Mutational analysis of a nanobody designed against an XRE family transcriptional regulator

The target is an XRE family transcriptional regulator from Methanomicrobiales, possibly a single domain of it.

Target sequence: MPRKNKAIVRRLMKKGFDARMSKHIKLVFMYNGCDTGIRTWVSHGTKEISDRLLSRMAEQLNLSRQQFLDLIDCRLDEAGLVAVYKEMHLL

Starting nanobody, numbered sequentially along the chain: QVQLVESGGGLVQTGGSLRLSCAASGRTFSILGMGWFRQAPGKEREFVSSILVVLDLTFYANSVKGRFTISRDNAKNTVYLQMNSLKAEDTAVYYCAASGRFRGPGLLQSDYLYWGQGTQVTVSS

Co-folded model of the target and the binder:
């Protein structure tokens, strides 16, 4: 099910992601003030993000599609995200 | 460089409204977001509102949610702060700021590279 680009960006920014301007909006997960290298991109020209692009964003963030949907639908909070990443040894 | 010029400050009664404007000029292509901060006498400068201008994505301090609205015109070089239901505690110098990046929602002064000179808002009973 598609999601709005604004909603995705808003929710990721509230959950530890920095936004940086480039050709696209780059979203970088920060932990203890440090750039973790975990990142994804959102086009500022595409208002709805398709299911295919949602799956690509999940992959870029090292998350399952369901974990990513839980993140952007606010079923998984920042503390939960940190726990997932620690279990994966990414943090 | 980027220059920011605020306008629209003034004296208003409790419960009243005021609209602040911030015009950006110069190398505005480098701006990702803009924000409003305020500083009352004897207090630290605090976050009021911000906007990620490329998406019109807005954020607000809890103290102003539902009363203040940040917006942007179609030219995308001017942002506004519509302040409704003003209270005495809203009295402050309001500063416009701009940045090429946001760390989170843009809550921190240190996220902003460019600052305006400020405009006084005074709310009296």
């Amino acid at each position: 099910m598609p999601r709005k680009n604004k909603a995705i960006v808003r929710r990721l920014m509230k959950k530890g992601f920095d936004a940086r301007m480039s050709k696209h909006i780059k979203l970088v997960f920060m932990y203890n003030g440090c750039d973790t290298g975990i990142r994804t991109w959102v086009s500022h020209g595409t208002k709805e993000i398709s299911d295919r692009l949602l799956s690509r964003m999940a992959e870029q963030l090292n998350l399952s599609r369901q974990q990513f949907l839980d993140l952007i639908d606010c079923r998984l909070d920042e503390a939960g995200l940190v726990a997932v990443y620690k279990e994966m040894h990414l943090l | 460089q980027v220059q920011l010029v605020e306008s629209g400050g003034g004296l208003v009664q409790t419960g009243g409204s005021l609209r602040l404007s911030c015009a950006a000029s110069g190398r505005t292509f480098s701006i990702l977001g803009m924000g409003w901060f305020r500083q009352a006498p004897g207090k630290e400068r605090e976050f009021v509102s911000s906007i990620l201008v490329v998406l019109d994505l807005t954020f607000y301090a809890n103290s102003v949610k539902g009363r203040f609205t940040i917006s942007r015109d179609n030219a995308k070089n001017t942002v506004y702060l519509q302040m409704n239901s003003l209270k005495a505690e809203d009295t402050a110098v309001y500063y416009c700021a701009a940045s090429g990046r946001f760390r989170g929602p843009g809550l921190l002064q240190s996220d902003y590279l460019y600052w305006g000179q400020g405009t006084q808002v005074t709310v009296s009973s």

All structures and binding changes described here are computed predictions, and none has been confirmed by measurement.

With D111S, predicted affinity is neither gained nor lost, and the starting nanobody remains the baseline. The mutation removes a negative charge from CDR3, but neither sequence is placed reliably on the target, so no contacts can be assigned.

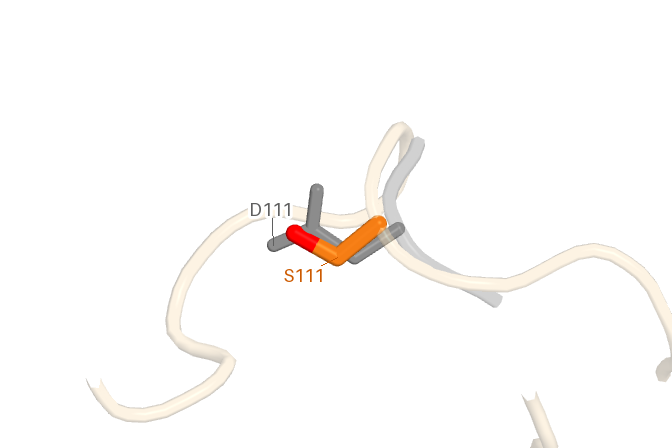
D111S, with the old side chain gray and the new one orange; target residues, otherwise blue, are too distant to be drawn. These views use one predicted model apiece and draw its polar contacts as dashes; the description keeps to bonds found in a majority of the models.

L55W+T58L+G100V is predicted to destabilize binding and is discarded. It adds hydrophobic bulk to CDR2 and CDR3 without establishing a dependable binding mode, and the loss cannot be traced to any single mutation.

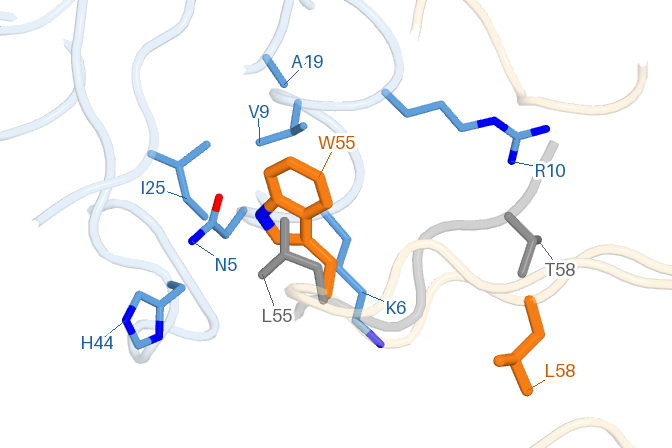
L55W and T58L, with target residues including Lys6, Val9, Arg10 and His44.

V54L+D111S is probably a neutral change and is not retained. A longer aliphatic side chain in CDR2, combined with the charge removal in CDR3, leaves the nanobody's placement unresolved.

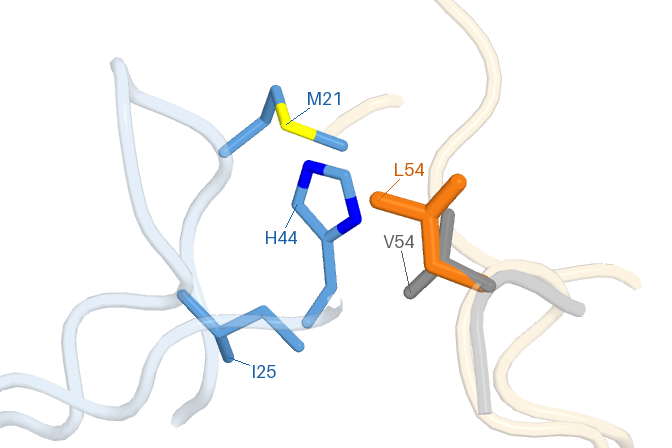
V54L, with target Met21, Ile25 and His44.

Modelled binding for T58Y+G104I seems weaker than for the baseline. The mutant gains an aromatic ring in CDR2 and trades a flexible CDR3 glycine for a branched residue, but there are no trustworthy contacts to explain the decline.

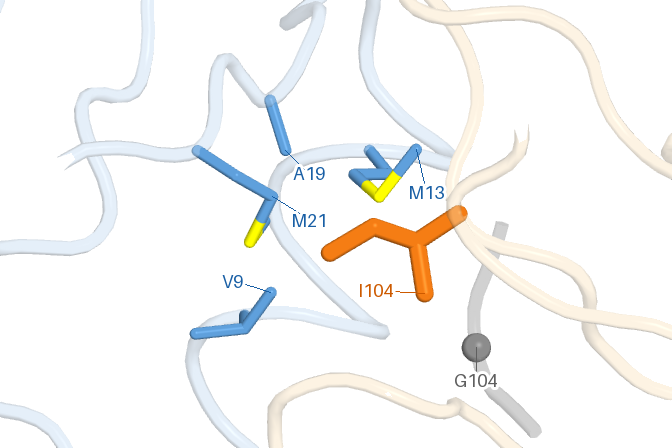
G104I, with the earlier nanobody superimposed on the new pose, beside target Val9, Met13, Ala19 and Met21.

As a result of L55M+L57D+T58N, predicted affinity falls. These mutations make CDR2 more polar, notably by replacing a leucine with a charged residue. Useful hydrophobic surface may be lost, although the complex is too uncertain to show this.

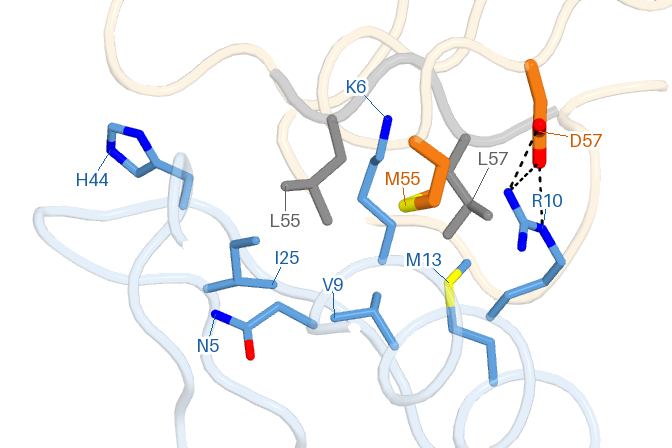
L55M and L57D, with target residues including Lys6, Val9, Arg10 and Met13.

The computed verdict on R103K is neutral for binding, and the baseline is unchanged. The exchange preserves a positive charge in CDR3, and the binding mode remains undefined.

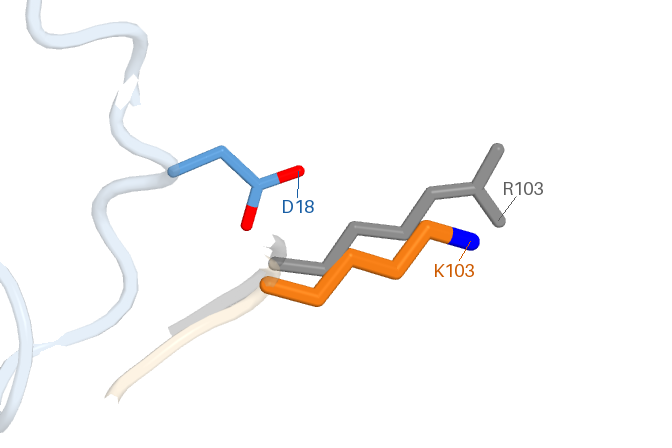
R103K, with target Asp18.

G104A is predicted to give a worse binder. Since only a methyl group is added, this CDR3 position may need the small size or backbone freedom of glycine, though no reliable structure supports that inference here.

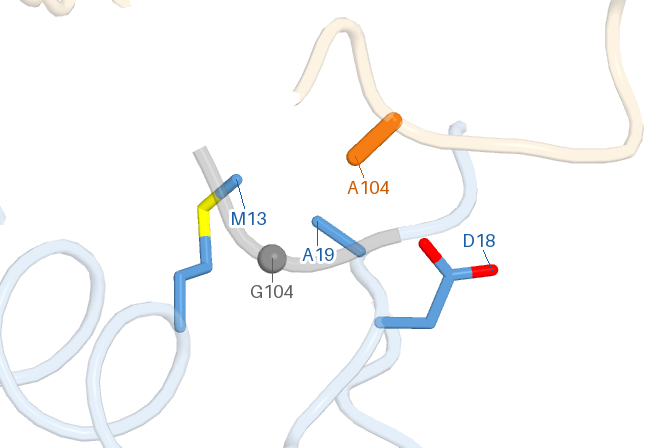
G104A, with the earlier nanobody overlaid on the new pose, beside target Met13, Asp18 and Ala19.

Predicted binding for L52F+F102S+P105V is stronger than for the starting nanobody, and this mutant becomes the baseline. A defined interface now appears. In CDR2, Phe52 rests against target Val9, Met13, Ala19 and Ile25, a nonpolar patch of helix and strand residues well suited to an aromatic ring. In CDR3, Val105 touches target Met13 and forms a backbone-to-backbone hydrogen bond with Ala19, while Ser102 makes no persistent contact. Replacing proline frees a backbone amide, which may allow pairing with the target strand, but the individual contributions are not separated.

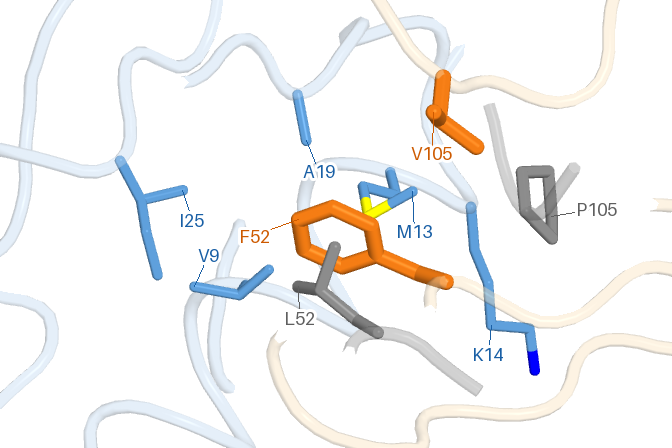
L52F and P105V, with target Val9, Met13, Lys14, Ala19 and Ile25.

T58W+L107M causes a large loss of predicted affinity and is rejected. In the baseline, nanobody Thr58 has a backbone hydrogen bond to target Arg10, and nanobody Leu107 lies against Lys14. The mutant no longer docks convincingly. Tryptophan may distort CDR2, or methionine may fit the lysine's aliphatic stem less well.

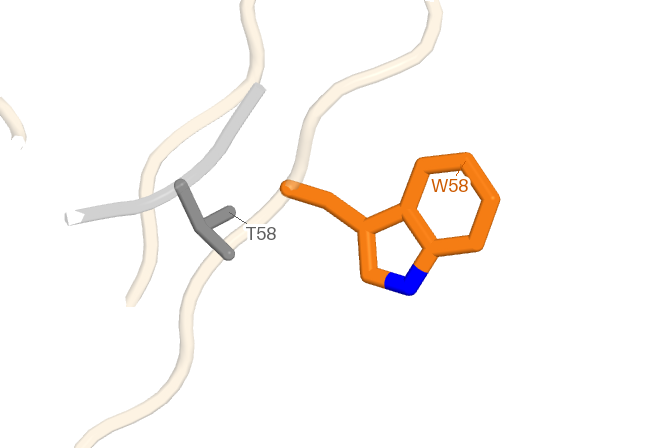
T58W, with no target residue near enough to be drawn.

G104K is computed to be destabilizing for binding. Nanobody Gly104 only grazes target Asp18, Ala19 and Arg20, and with lysine the defined binding mode disappears despite the nearby aspartate. Together with the alanine and isoleucine mutants, this suggests that the loop accommodates a side chain poorly here.

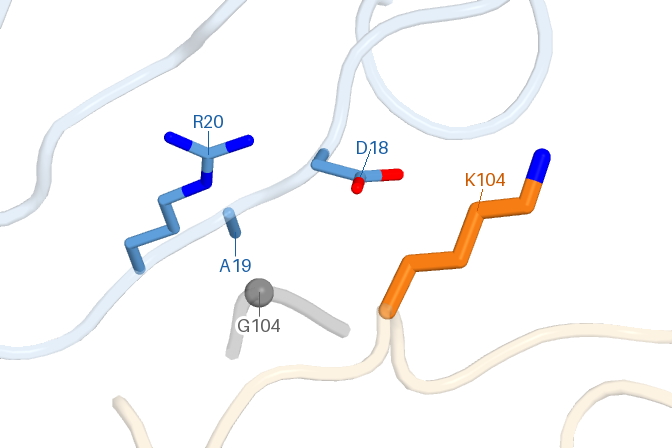
G104K, with target Asp18, Ala19 and Arg20.

L55I+G106M is expected to bind worse and is set aside. Nanobody Leu55 nestles among target Lys6, Val9, Ile25 and His44, with a backbone hydrogen bond to Lys6, while Gly106 skims target Met13, Phe17 and Asp18. The mutant cannot be placed with confidence. Altered branching at position 55 or added bulk at 106 could be responsible.

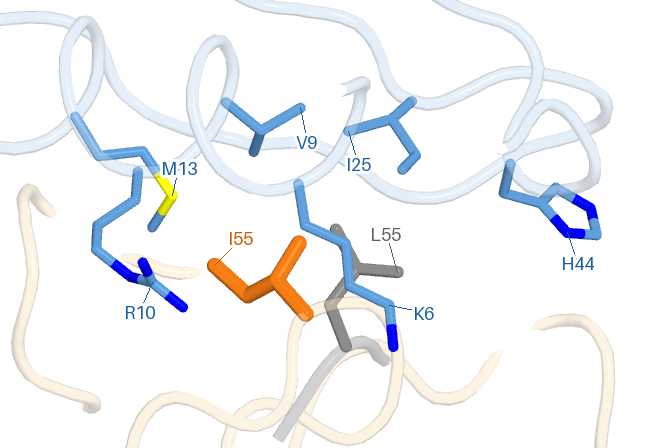
L55I, with target residues including Lys6, Val9, Ile25 and His44.

Modelled binding for L57I seems stronger than for the baseline, and the mutation is carried forward. Isoleucine keeps the leucine's contacts with target Lys6, Val9 and Arg10 and also reaches Met13. In this background, its shape may let CDR2 cover more of the helix face.

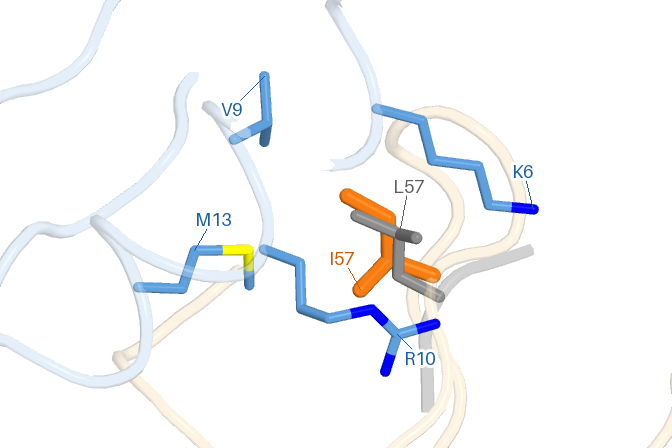
L57I, with target Lys6, Val9, Arg10 and Met13.

With G100L+L108R, predicted affinity rises, giving a new baseline. Position 100 has no lasting target contact before or after. Leu108 also had none, whereas Arg108 forms a salt bridge with target Asp18 and leans on Met30. Elsewhere, nanobody Leu55 picks up contact with target His44, and Leu107 with target Lys14. The new charge pair is a plausible contributor, although Leu100 could help indirectly by shaping CDR3.

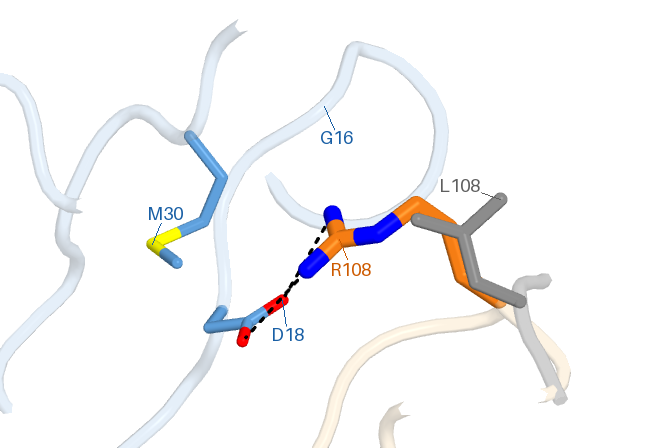
L108R, with the earlier nanobody superimposed on the new pose, beside target Gly16, Asp18 and Met30.

V54L alone is predicted to weaken binding and is not kept. Valine and leucine both contact target Met21, Ile25 and His44, so the contacts do not explain the loss. The longer side chain may fit a formed interface less well, a cost that could have gone unseen in the poorly placed V54L+D111S mutant.

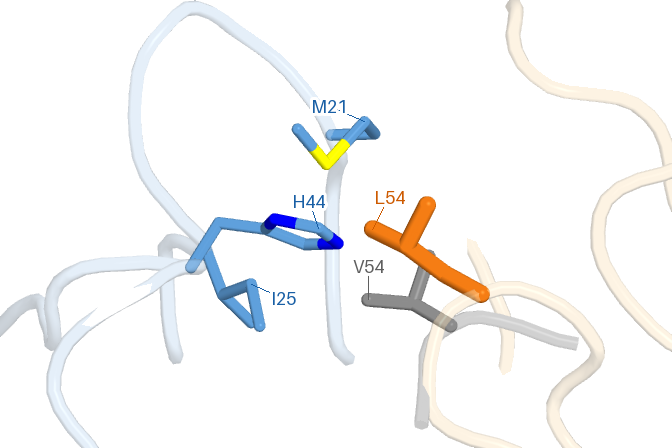
V54L, beside target Met21, Ile25 and His44.

D111S, applied to the current baseline, is predicted to give a better binder and is adopted. Nanobody Asp111 sits near the likewise negative target Asp18, whereas serine hydrogen-bonds to it. Nanobody Arg108 loses its contacts with Asp18 and Met30, but Leu32 gains packing against target Arg20, Arg101 against target Met21, and Thr58 a backbone hydrogen bond to target Arg10. Relief of repulsion probably explains the gain. The same mutation was neutral in the starting nanobody, perhaps because nothing then held the aspartates together.

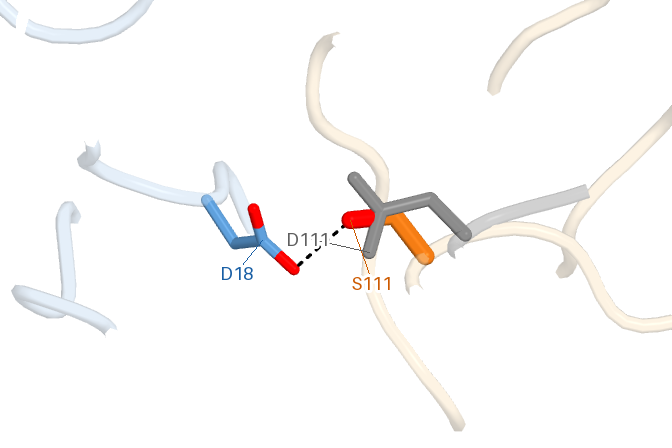
D111S, with target Asp18.

Computed binding strength for I57L+S99G is higher than for the baseline, and both mutations are kept. The restored Leu57 contacts target Lys6, Val9 and Arg10, just as Ile57 does by this stage, and position 99 makes no stable contact in either form. Nanobody Arg101 gains a backbone-to-backbone hydrogen bond with target Met21 and Leu55 gains contact with target Val9, while Val54 loses touch with Met21. Since isoleucine was favored earlier, Gly99 may be helping CDR3 settle against the strand, but it is not tested alone.

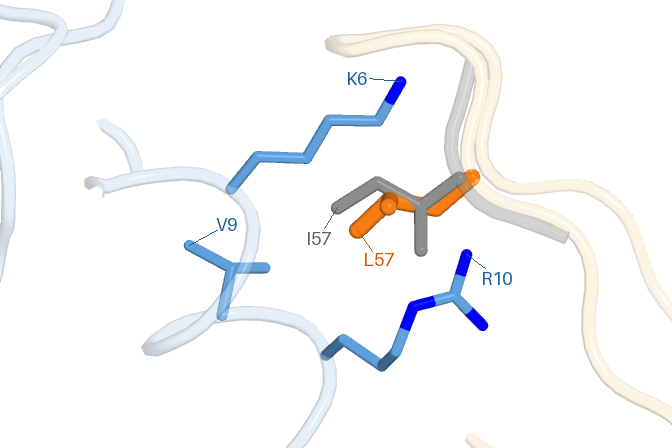
I57L, with target Lys6, Val9 and Arg10.

As a result of G106F, predicted affinity drops sharply, and the baseline stands. Nanobody Gly106 lightly brushes target Met13 and Asp18, and with phenylalanine no reliable complex is obtained. The loop probably passes too close to the target to admit a large side chain, consistent with the earlier mutant containing G106M.

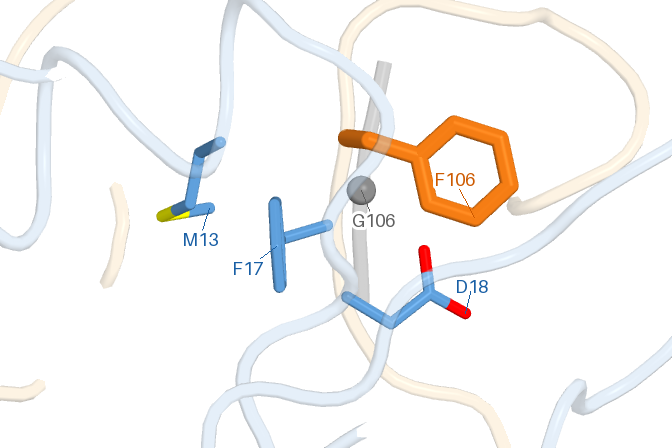
G106F, with target Met13, Phe17 and Asp18.

The best design overall carries L52F+S99G+G100L+F102S+P105V+L108R+D111S. It is predicted to bind far better than the starting nanobody, and its interface is modelled with confidence.

Final sequence: QVQLVESGGGLVQTGGSLRLSCAASGRTFSILGMGWFRQAPGKEREFVSSIFVVLDLTFYANSVKGRFTISRDNAKNTVYLQMNSLKAEDTAVYYCAAGLRSRGVGLRQSSYLYWGQGTQVTVSS

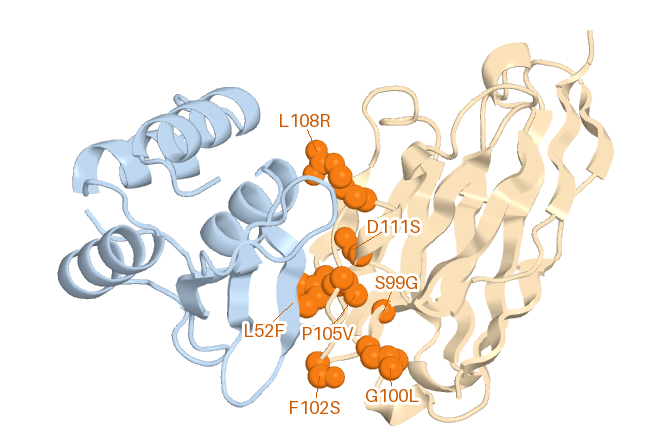
The final complex, with the target pale blue, the nanobody pale orange and side chains that differ from the start as orange spheres.

The predictions favor a binder whose CDR2 covers the target's nonpolar patch around Val9, Met13 and Ile25. This calls for an aromatic residue at nanobody position 52, compact valine at 54, leucine at 55, and leucine or isoleucine at 57, depending on the background. Nanobody Phe59 and Leu107 extend the packing to target Met13 and Lys14, Thr58 supplies a backbone hydrogen bond to target Arg10, and Leu32 in CDR1 covers target Arg20 and Met21.

In CDR3, the models favor a backbone that can hydrogen-bond along the target strand, with Arg101, Arg103 and Val105 meeting target Met21, Arg20 and Ala19, respectively. A small neutral hydrogen-bonding residue suits position 111, opposite target Asp18, and arginine at 108 finds an acidic partner, target Glu78 in the final model. The predictions disfavor a negative charge at 111, leucine at 54, and replacement of the glycines at 104 and 106. Every mutant altering Leu55 or Thr58 also fares worse, although always in combination with other mutations.